Scientist: The target is a ProQ/FINO family protein from an unclassified Ensifer, possibly a single domain: MRDRPSPTRAFKGSSGQVLAREKDVSRGAAINELLTRRIAVLPANVGDPIQPFALGLWKEIRCLLKPELSVSTLRKATGCYVYSRGYQLAMAQPGSVRYDINGLPVETVSDNDRLSAQIIHARLRTGSTRKTP

The starting design is a 70-residue minibinder: RRRRRRRRRASDDDDDDDDDDDEDTTMASAFFAFMRLLKSNGMSDGELDDFFDKFLTKPSKIYHFIIKFL

The two are predicted to dock like this:
Amino acid sequence: MRDRPSPTRAFKGSSGQVLAREKDVSRGAAINELLTRRIAVLPANVGDPIQPFALGLWKEIRCLLKPELSVSTLRKATGCYVYSRGYQLAMAQPGSVRYDINGLPVETVSDNDRLSAQIIHARLRTGSTRKTP
Amino acid sequence: RRRRRRRRRASDDDDDDDDDDDEDTTMASAFFAFMRLLKSNGMSDGELDDFFDKFLTKPSKIYHFIIKFL
């Protein structure tokens, strides 16, 4: 007999935050390396919380881009981090919060964005390439 | 010539350590392919930046992109 373990465990299994894996830390480090300084919103170590970005944070991050580097390089690094399973799962959590560049909470994720993140994460978790024709 | 064999610009014998093999990078790869398409259609860097800003922080917009692209 099957119990109903998955949905409730996913929402309350840990501290209610999604914690960075090695790849999440690596992707965050790839962003920080392009900036004139590290930003606290990115996970520095495995086990640090993955913190969803505040609306408009891209423009603040772009302003920190090292002047000799291209914005396109920063877009790639930032996109790889945001479009990851870990980040989208963090967005998808009930009561999830967006953080400013200093890692401080600023607002809750809207219902629309949270539900969309749930769908995106589910697709990423199943390998995404397994679509029905 | 047989440029079709260069399915990418890197060498053809040591390309298995890119992040595109990781399932975590599948959506990023699709999104950047789309941004490359926009660039090739004449979108300026500033316009690409505005597009990126809108899609980066709003999964509801990314979801519409994913459905079209994937």

How does it sit?

Colleague: All the structures and binding effects here are computed predictions, not laboratory measurements. The binder's first helix lies against target R75, K76, C80 and Y83. Its second covers target W58 and pairs with R62 and R75, while its third meets the target helix running from N112 to I120. A long, charged loop precedes all three.

Scientist: The first round is K58H, between binder helices 2 and 3. What happens?

Colleague: Predicted binding is about the same, so the start remains the current lead. Histidine still touches target L55 and replaces the salt bridge to target D113 with a hydrogen bond and packing, apparently an even trade.

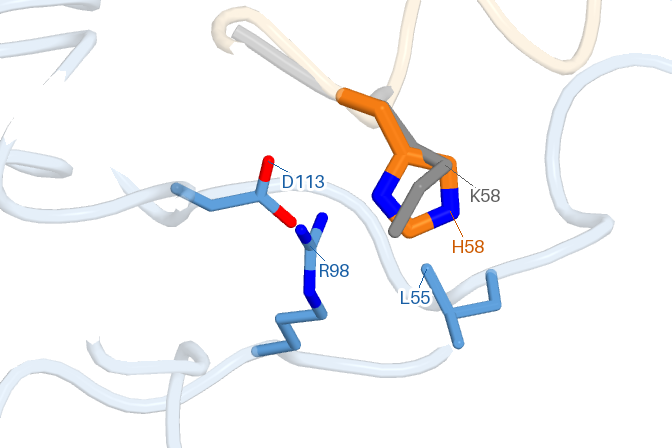
Binder K58H, with the old side chain gray, the new one orange and target L55, R98 and D113 blue. Throughout, dashed lines are the polar contacts of just the one model drawn; a bond that most other predictions lack is treated as absent in the text.

Scientist: And A28M, in helix 1?

Colleague: That is predicted to strengthen binding, and it becomes the current lead. Alanine touches only target C80, whereas methionine also reaches G79 and Y83, probably covering more nonpolar surface. The binder shifts too, and its D24 pairs with target R123.

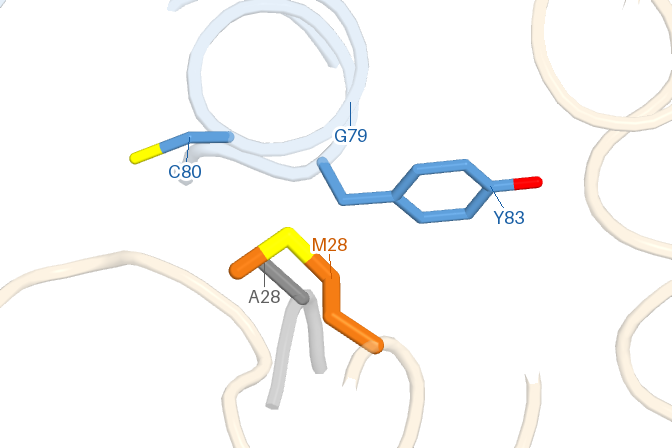
Binder A28M beside target G79, C80 and Y83.

Scientist: What about R9D/F52W/D53Y/P59F?

Colleague: It is predicted to bind much more weakly and is dropped. In the current lead, binder F52 and D53 rest on target W58, and binder P59 on target Y83 and I120. Larger rings may crowd these sites, but the variant has no reliable placement, and no single swap can be blamed.

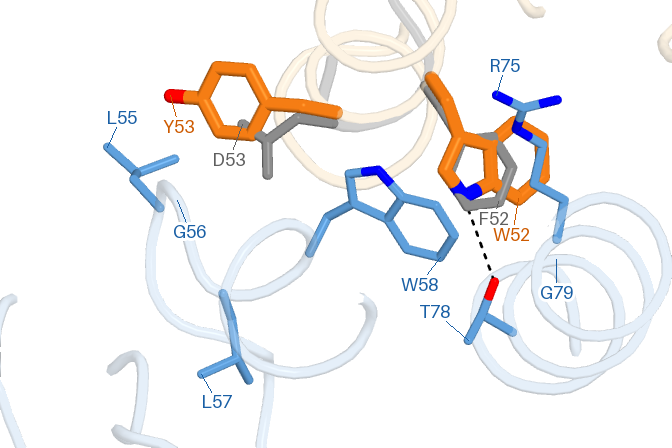
Binder F52W/D53Y near target G56, W58, R75 and T78.

Scientist: How does I62M, in helix 3, fare?

Colleague: This design is predicted to bind much more tightly and takes over as the current lead. Isoleucine only grazes target Y83, while methionine settles against both Y83 and I120, plausibly because an unbranched chain reaches farther. The binder repositions, bringing its L56 onto target F53 and its P59 onto target M91 and D113.

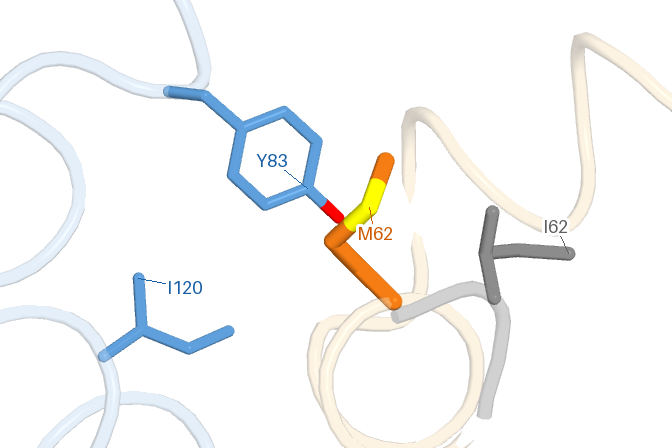
Binder I62M with target Y83 and I120.

Scientist: Next is F52S, in helix 2.

Colleague: The swap is predicted to weaken binding greatly, so phenylalanine stays. Its ring lies against target W58 and R75. Serine still touches the former and hydrogen-bonds to the latter, but binder D49 loses its salt bridge to target R75. The ring probably supports this whole cluster.

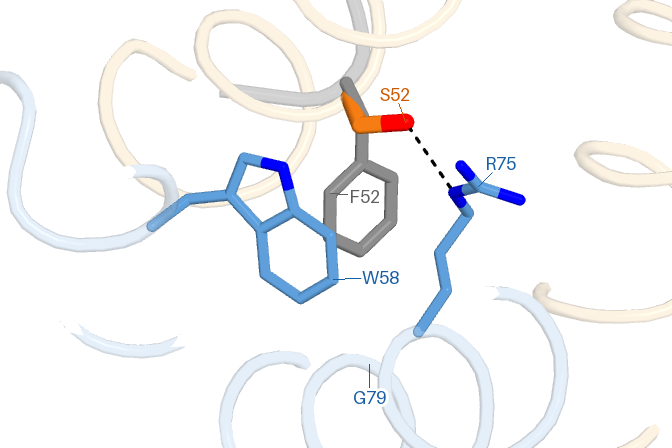
Binder F52S beside target W58, R75 and G79.

Scientist: What does D13E/D14P/F32Y/D53R do?

Colleague: It is predicted to weaken binding sharply and is discarded, with no dependable bound arrangement to inspect. The two loop positions have no stable contacts beforehand, whereas binder F32 touches target R75 and K76, and binder D53 hydrogen-bonds to the target's G56 backbone. Arginine may suit this basic region poorly, though its effect isn't isolated.

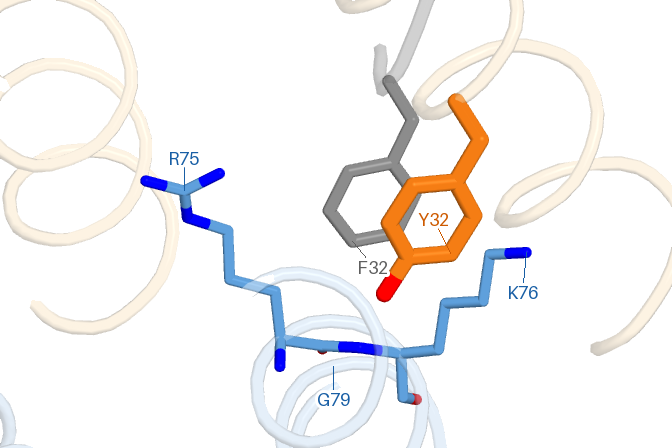
Binder F32Y near target R75, K76 and G79.

Scientist: And D20E, in the long loop?

Colleague: Predicted binding hardly moves, and the current lead stands. The longer acid exchanges a salt bridge with target K23 for one with R27, seemingly an equivalent partner.

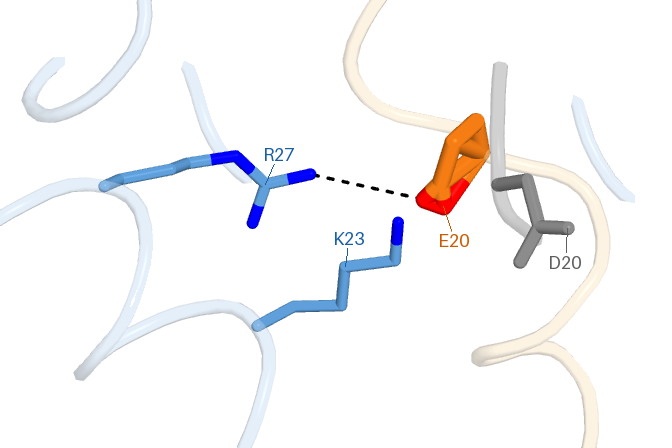
Binder D20E with target K23 and R27.

Scientist: What about its neighbor, D19I?

Colleague: There is no appreciable predicted change, so it isn't kept. Aspartate skims target R85 and S128, while isoleucine rests on S128, a small polar residue that probably offers little hydrophobic burial.

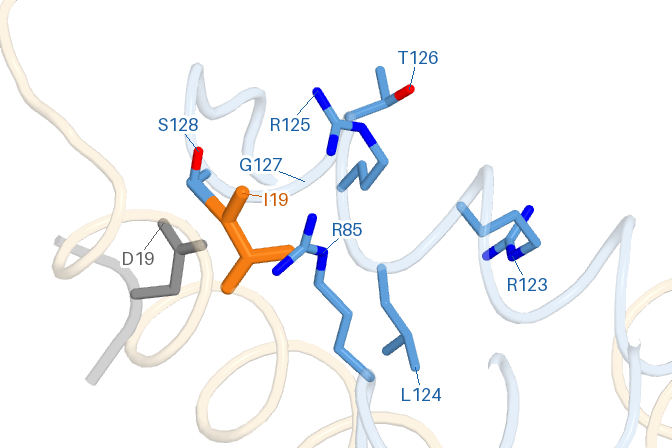
Binder D19I near target R85 and R123 through S128.

Scientist: Then comes E23D/F52M/D53Q/S60E.

Colleague: That combination is predicted to bind far more weakly and is set aside. Binder D23 touches target L124, binder M52 retains target W58 and R75, and binder Q53 hydrogen-bonds to the target backbone at G56 and K59 but leaves W58. Binder position 60 trades its hydrogen bonding with target D113 for S116. These changes and a shifted pose may all contribute.

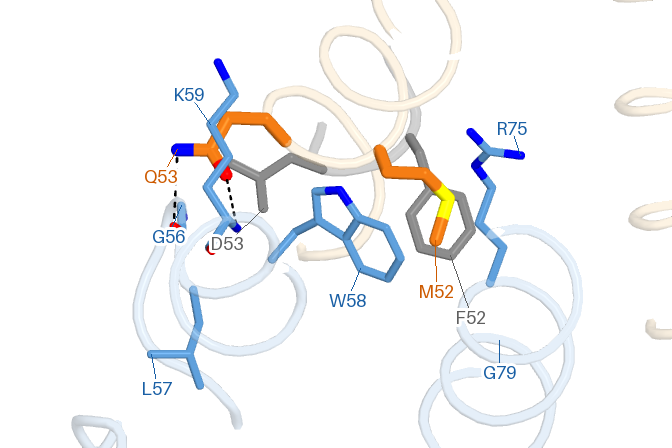
Binder F52M/D53Q beside target G56, W58, K59 and R75.

Scientist: How about D21Q/D22T/F32D/L48E?

Colleague: These swaps are predicted to weaken binding substantially, and none is retained. Neither new loop residue holds the target. Binder D32 loses most of phenylalanine's packing against target R75 and K76. Binder E48 gains a salt bridge to target R75, but binder D49 loses its own as the pose shifts. Added acids apparently don't guarantee a better fit against basic residues.

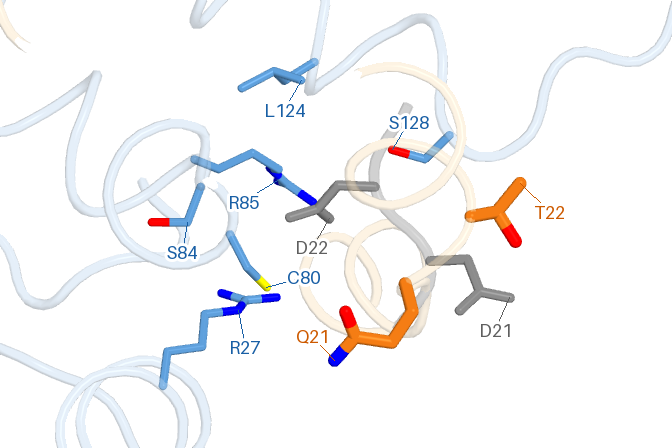
Binder D21Q/D22T near target R27, R85, L124 and S128.

Scientist: What follows from D49A/D53F/F55Y/I66V?

Colleague: The variant is predicted to bind much more weakly, so the current lead stays. Alanine cannot reproduce binder D49's salt bridges to target R62 and R75 or its hydrogen bond to W58. That is a plausible cost, but the other swaps alter residues contacting target G56, Y83 and R123, and the variant's placement is uncertain.

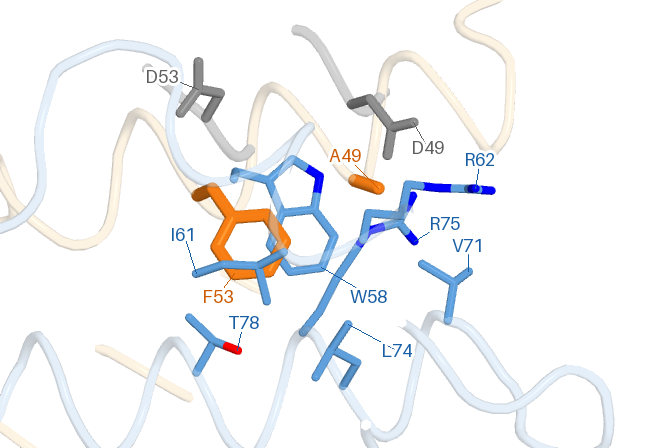
Binder D49A/D53F, laid onto the earlier design's pose, near target W58, R62 and R75.

Scientist: And E23N, in the loop before helix 1?

Colleague: Binding is predicted to stay level, and the swap isn't adopted. Glutamate brushes target L124, while asparagine hydrogen-bonds to the target backbone at C80 and Y83. The contacts don't explain why this brings no gain.

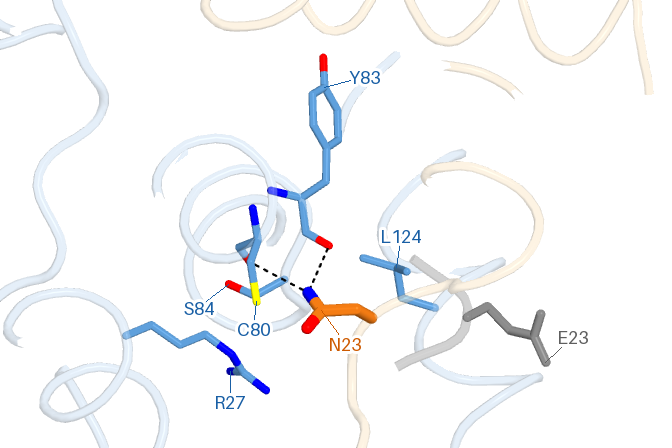
Binder E23N, with the old binder laid onto the new pose, near target C80, Y83 and L124.

Scientist: What of D20E/D22E/D53G/L56D?

Colleague: It is predicted to weaken binding severely and is rejected. No trustworthy pose emerges. Binder L56 normally nestles among target F53, W58, T78 and V82, where a charge is probably costly, and glycine may loosen helix 2. D20E alone is neutral, but the remaining swaps can't be separated.

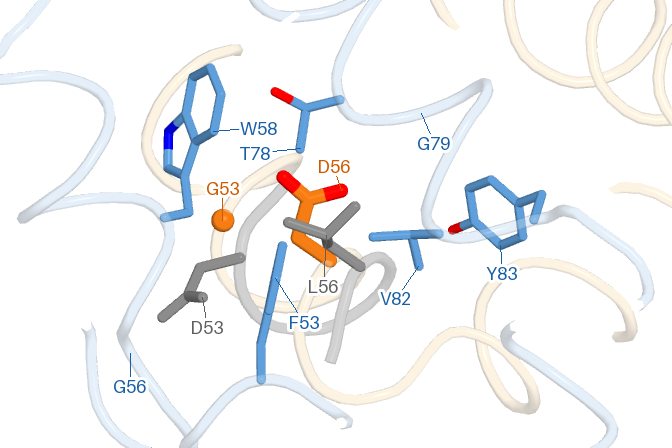
Binder D53G/L56D near target F53, G56, W58, T78 and V82.

Scientist: The next round is P59E, at the start of helix 3.

Colleague: With glutamate, the design is predicted to bind far more weakly, so proline remains. Proline fits against target M91, D113, S116 and A117, whereas glutamate finds no lasting contact. Binder S60 also loses its backbone hydrogen bond to target D113. Lost packing and repulsion from that aspartate are likely causes.

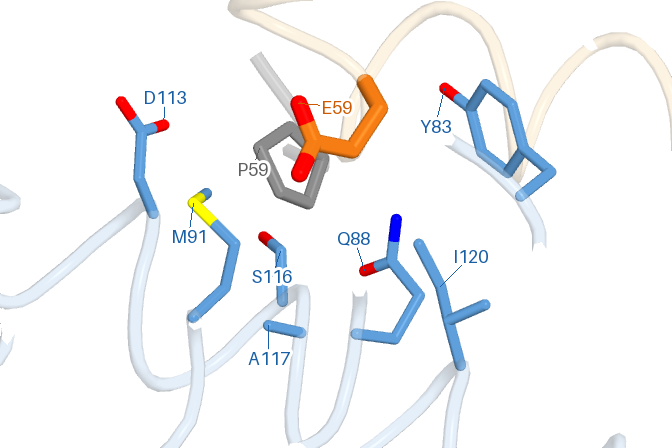
Binder P59E near target M91, D113, S116 and A117.

Scientist: What happens with D16A/D19I/E23V/Y63V?

Colleague: Together they are predicted to strengthen binding, and all four enter the current lead. In helix 3, tyrosine touches only target I119, while valine meets S116, I119 and I120. Binder V23 rests on target S84, and binder A16 and I19 make little or no contact. Binder D22 gains a salt bridge to target R21, though it also nears the like-charged target D24. Valine may fit the target helix more snugly, but the credit belongs to the set.

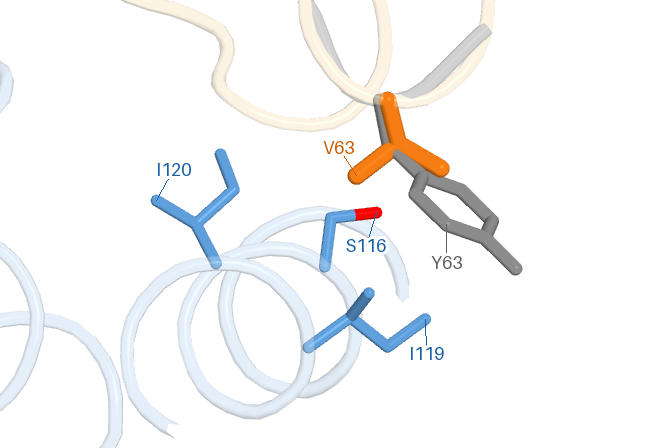
Binder Y63V with target S116, I119 and I120.

Scientist: And I66M, farther along helix 3?

Colleague: Predicted binding is essentially unchanged, so isoleucine is retained. Either side chain leans on target R123, and methionine finds no additional partner.

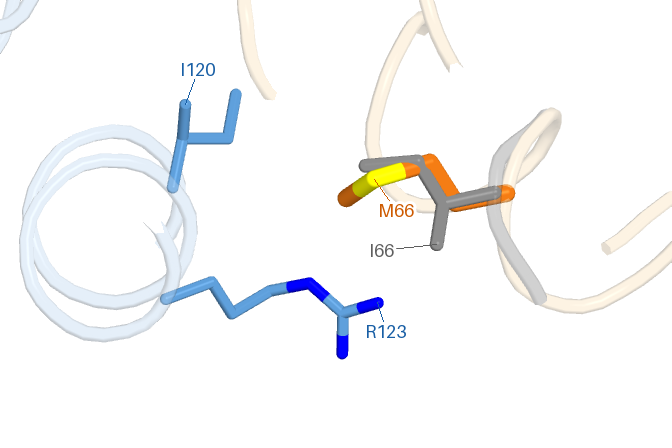
Binder I66M beside target I120 and R123.

Scientist: What does L56R do in helix 2?

Colleague: It is predicted to weaken binding drastically and is not carried forward. The variant can't be placed with confidence. Leucine's site among target F53, W58, T78 and V82 is largely nonpolar and probably cannot accommodate a long, charged chain, consistent with the earlier combination containing L56D.

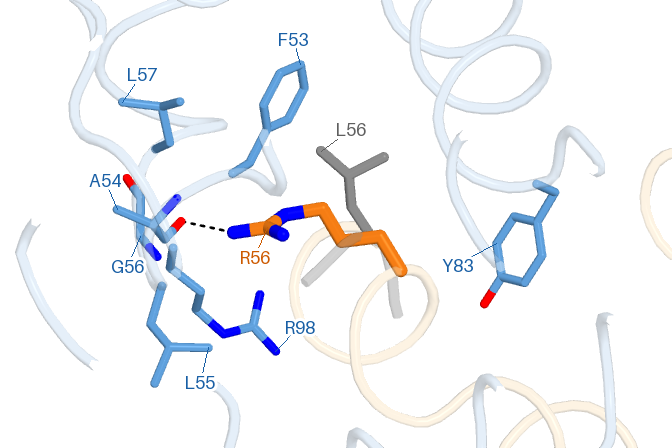
Binder L56R near target F53, L55, Y83 and R98.

Scientist: Which design is best overall?

Colleague: The one carrying D16A/D19I/E23V/A28M/I62M/Y63V. It is predicted to bind much more tightly than the start, with a confidently modelled interface: RRRRRRRRRASDDDDADDIDDDVDTTMMSAFFAFMRLLKSNGMSDGELDDFFDKFLTKPSKMVHFIIKFL

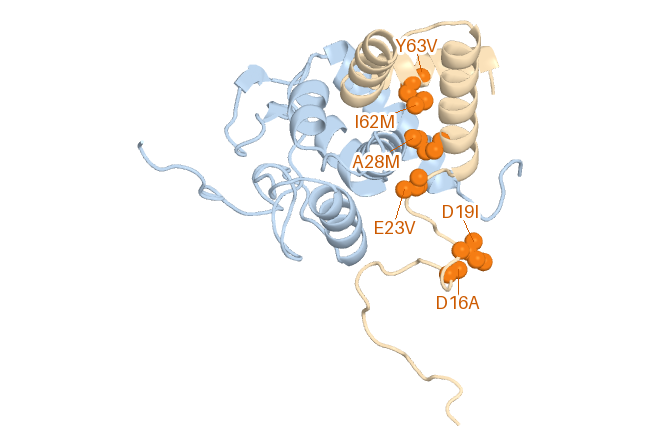
The final complex, with the target pale blue, the binder pale orange and side chains that differ from the start as orange spheres.

Scientist: So what does this target want from a binder?

Colleague: The predictions favor nonpolar packing at three binder positions: phenylalanine at 52 against target W58 and R75, leucine at 56 among target F53, W58 and V82, and proline at 59 against target M91 and A117. They also favor flexible methionines at binder 28 and 62, both reaching target Y83. With evidence only from combined swaps, they support keeping binder F32 against target R75 and K76, the binder's acidic D49 and D53 around target W58, and a compact valine at binder 63.

They argue against charge at binder 56 or 59 and against shrinking 52 to a small polar residue. Single swaps in the binder's long loop make little predicted difference, even when they add hydrogen bonds.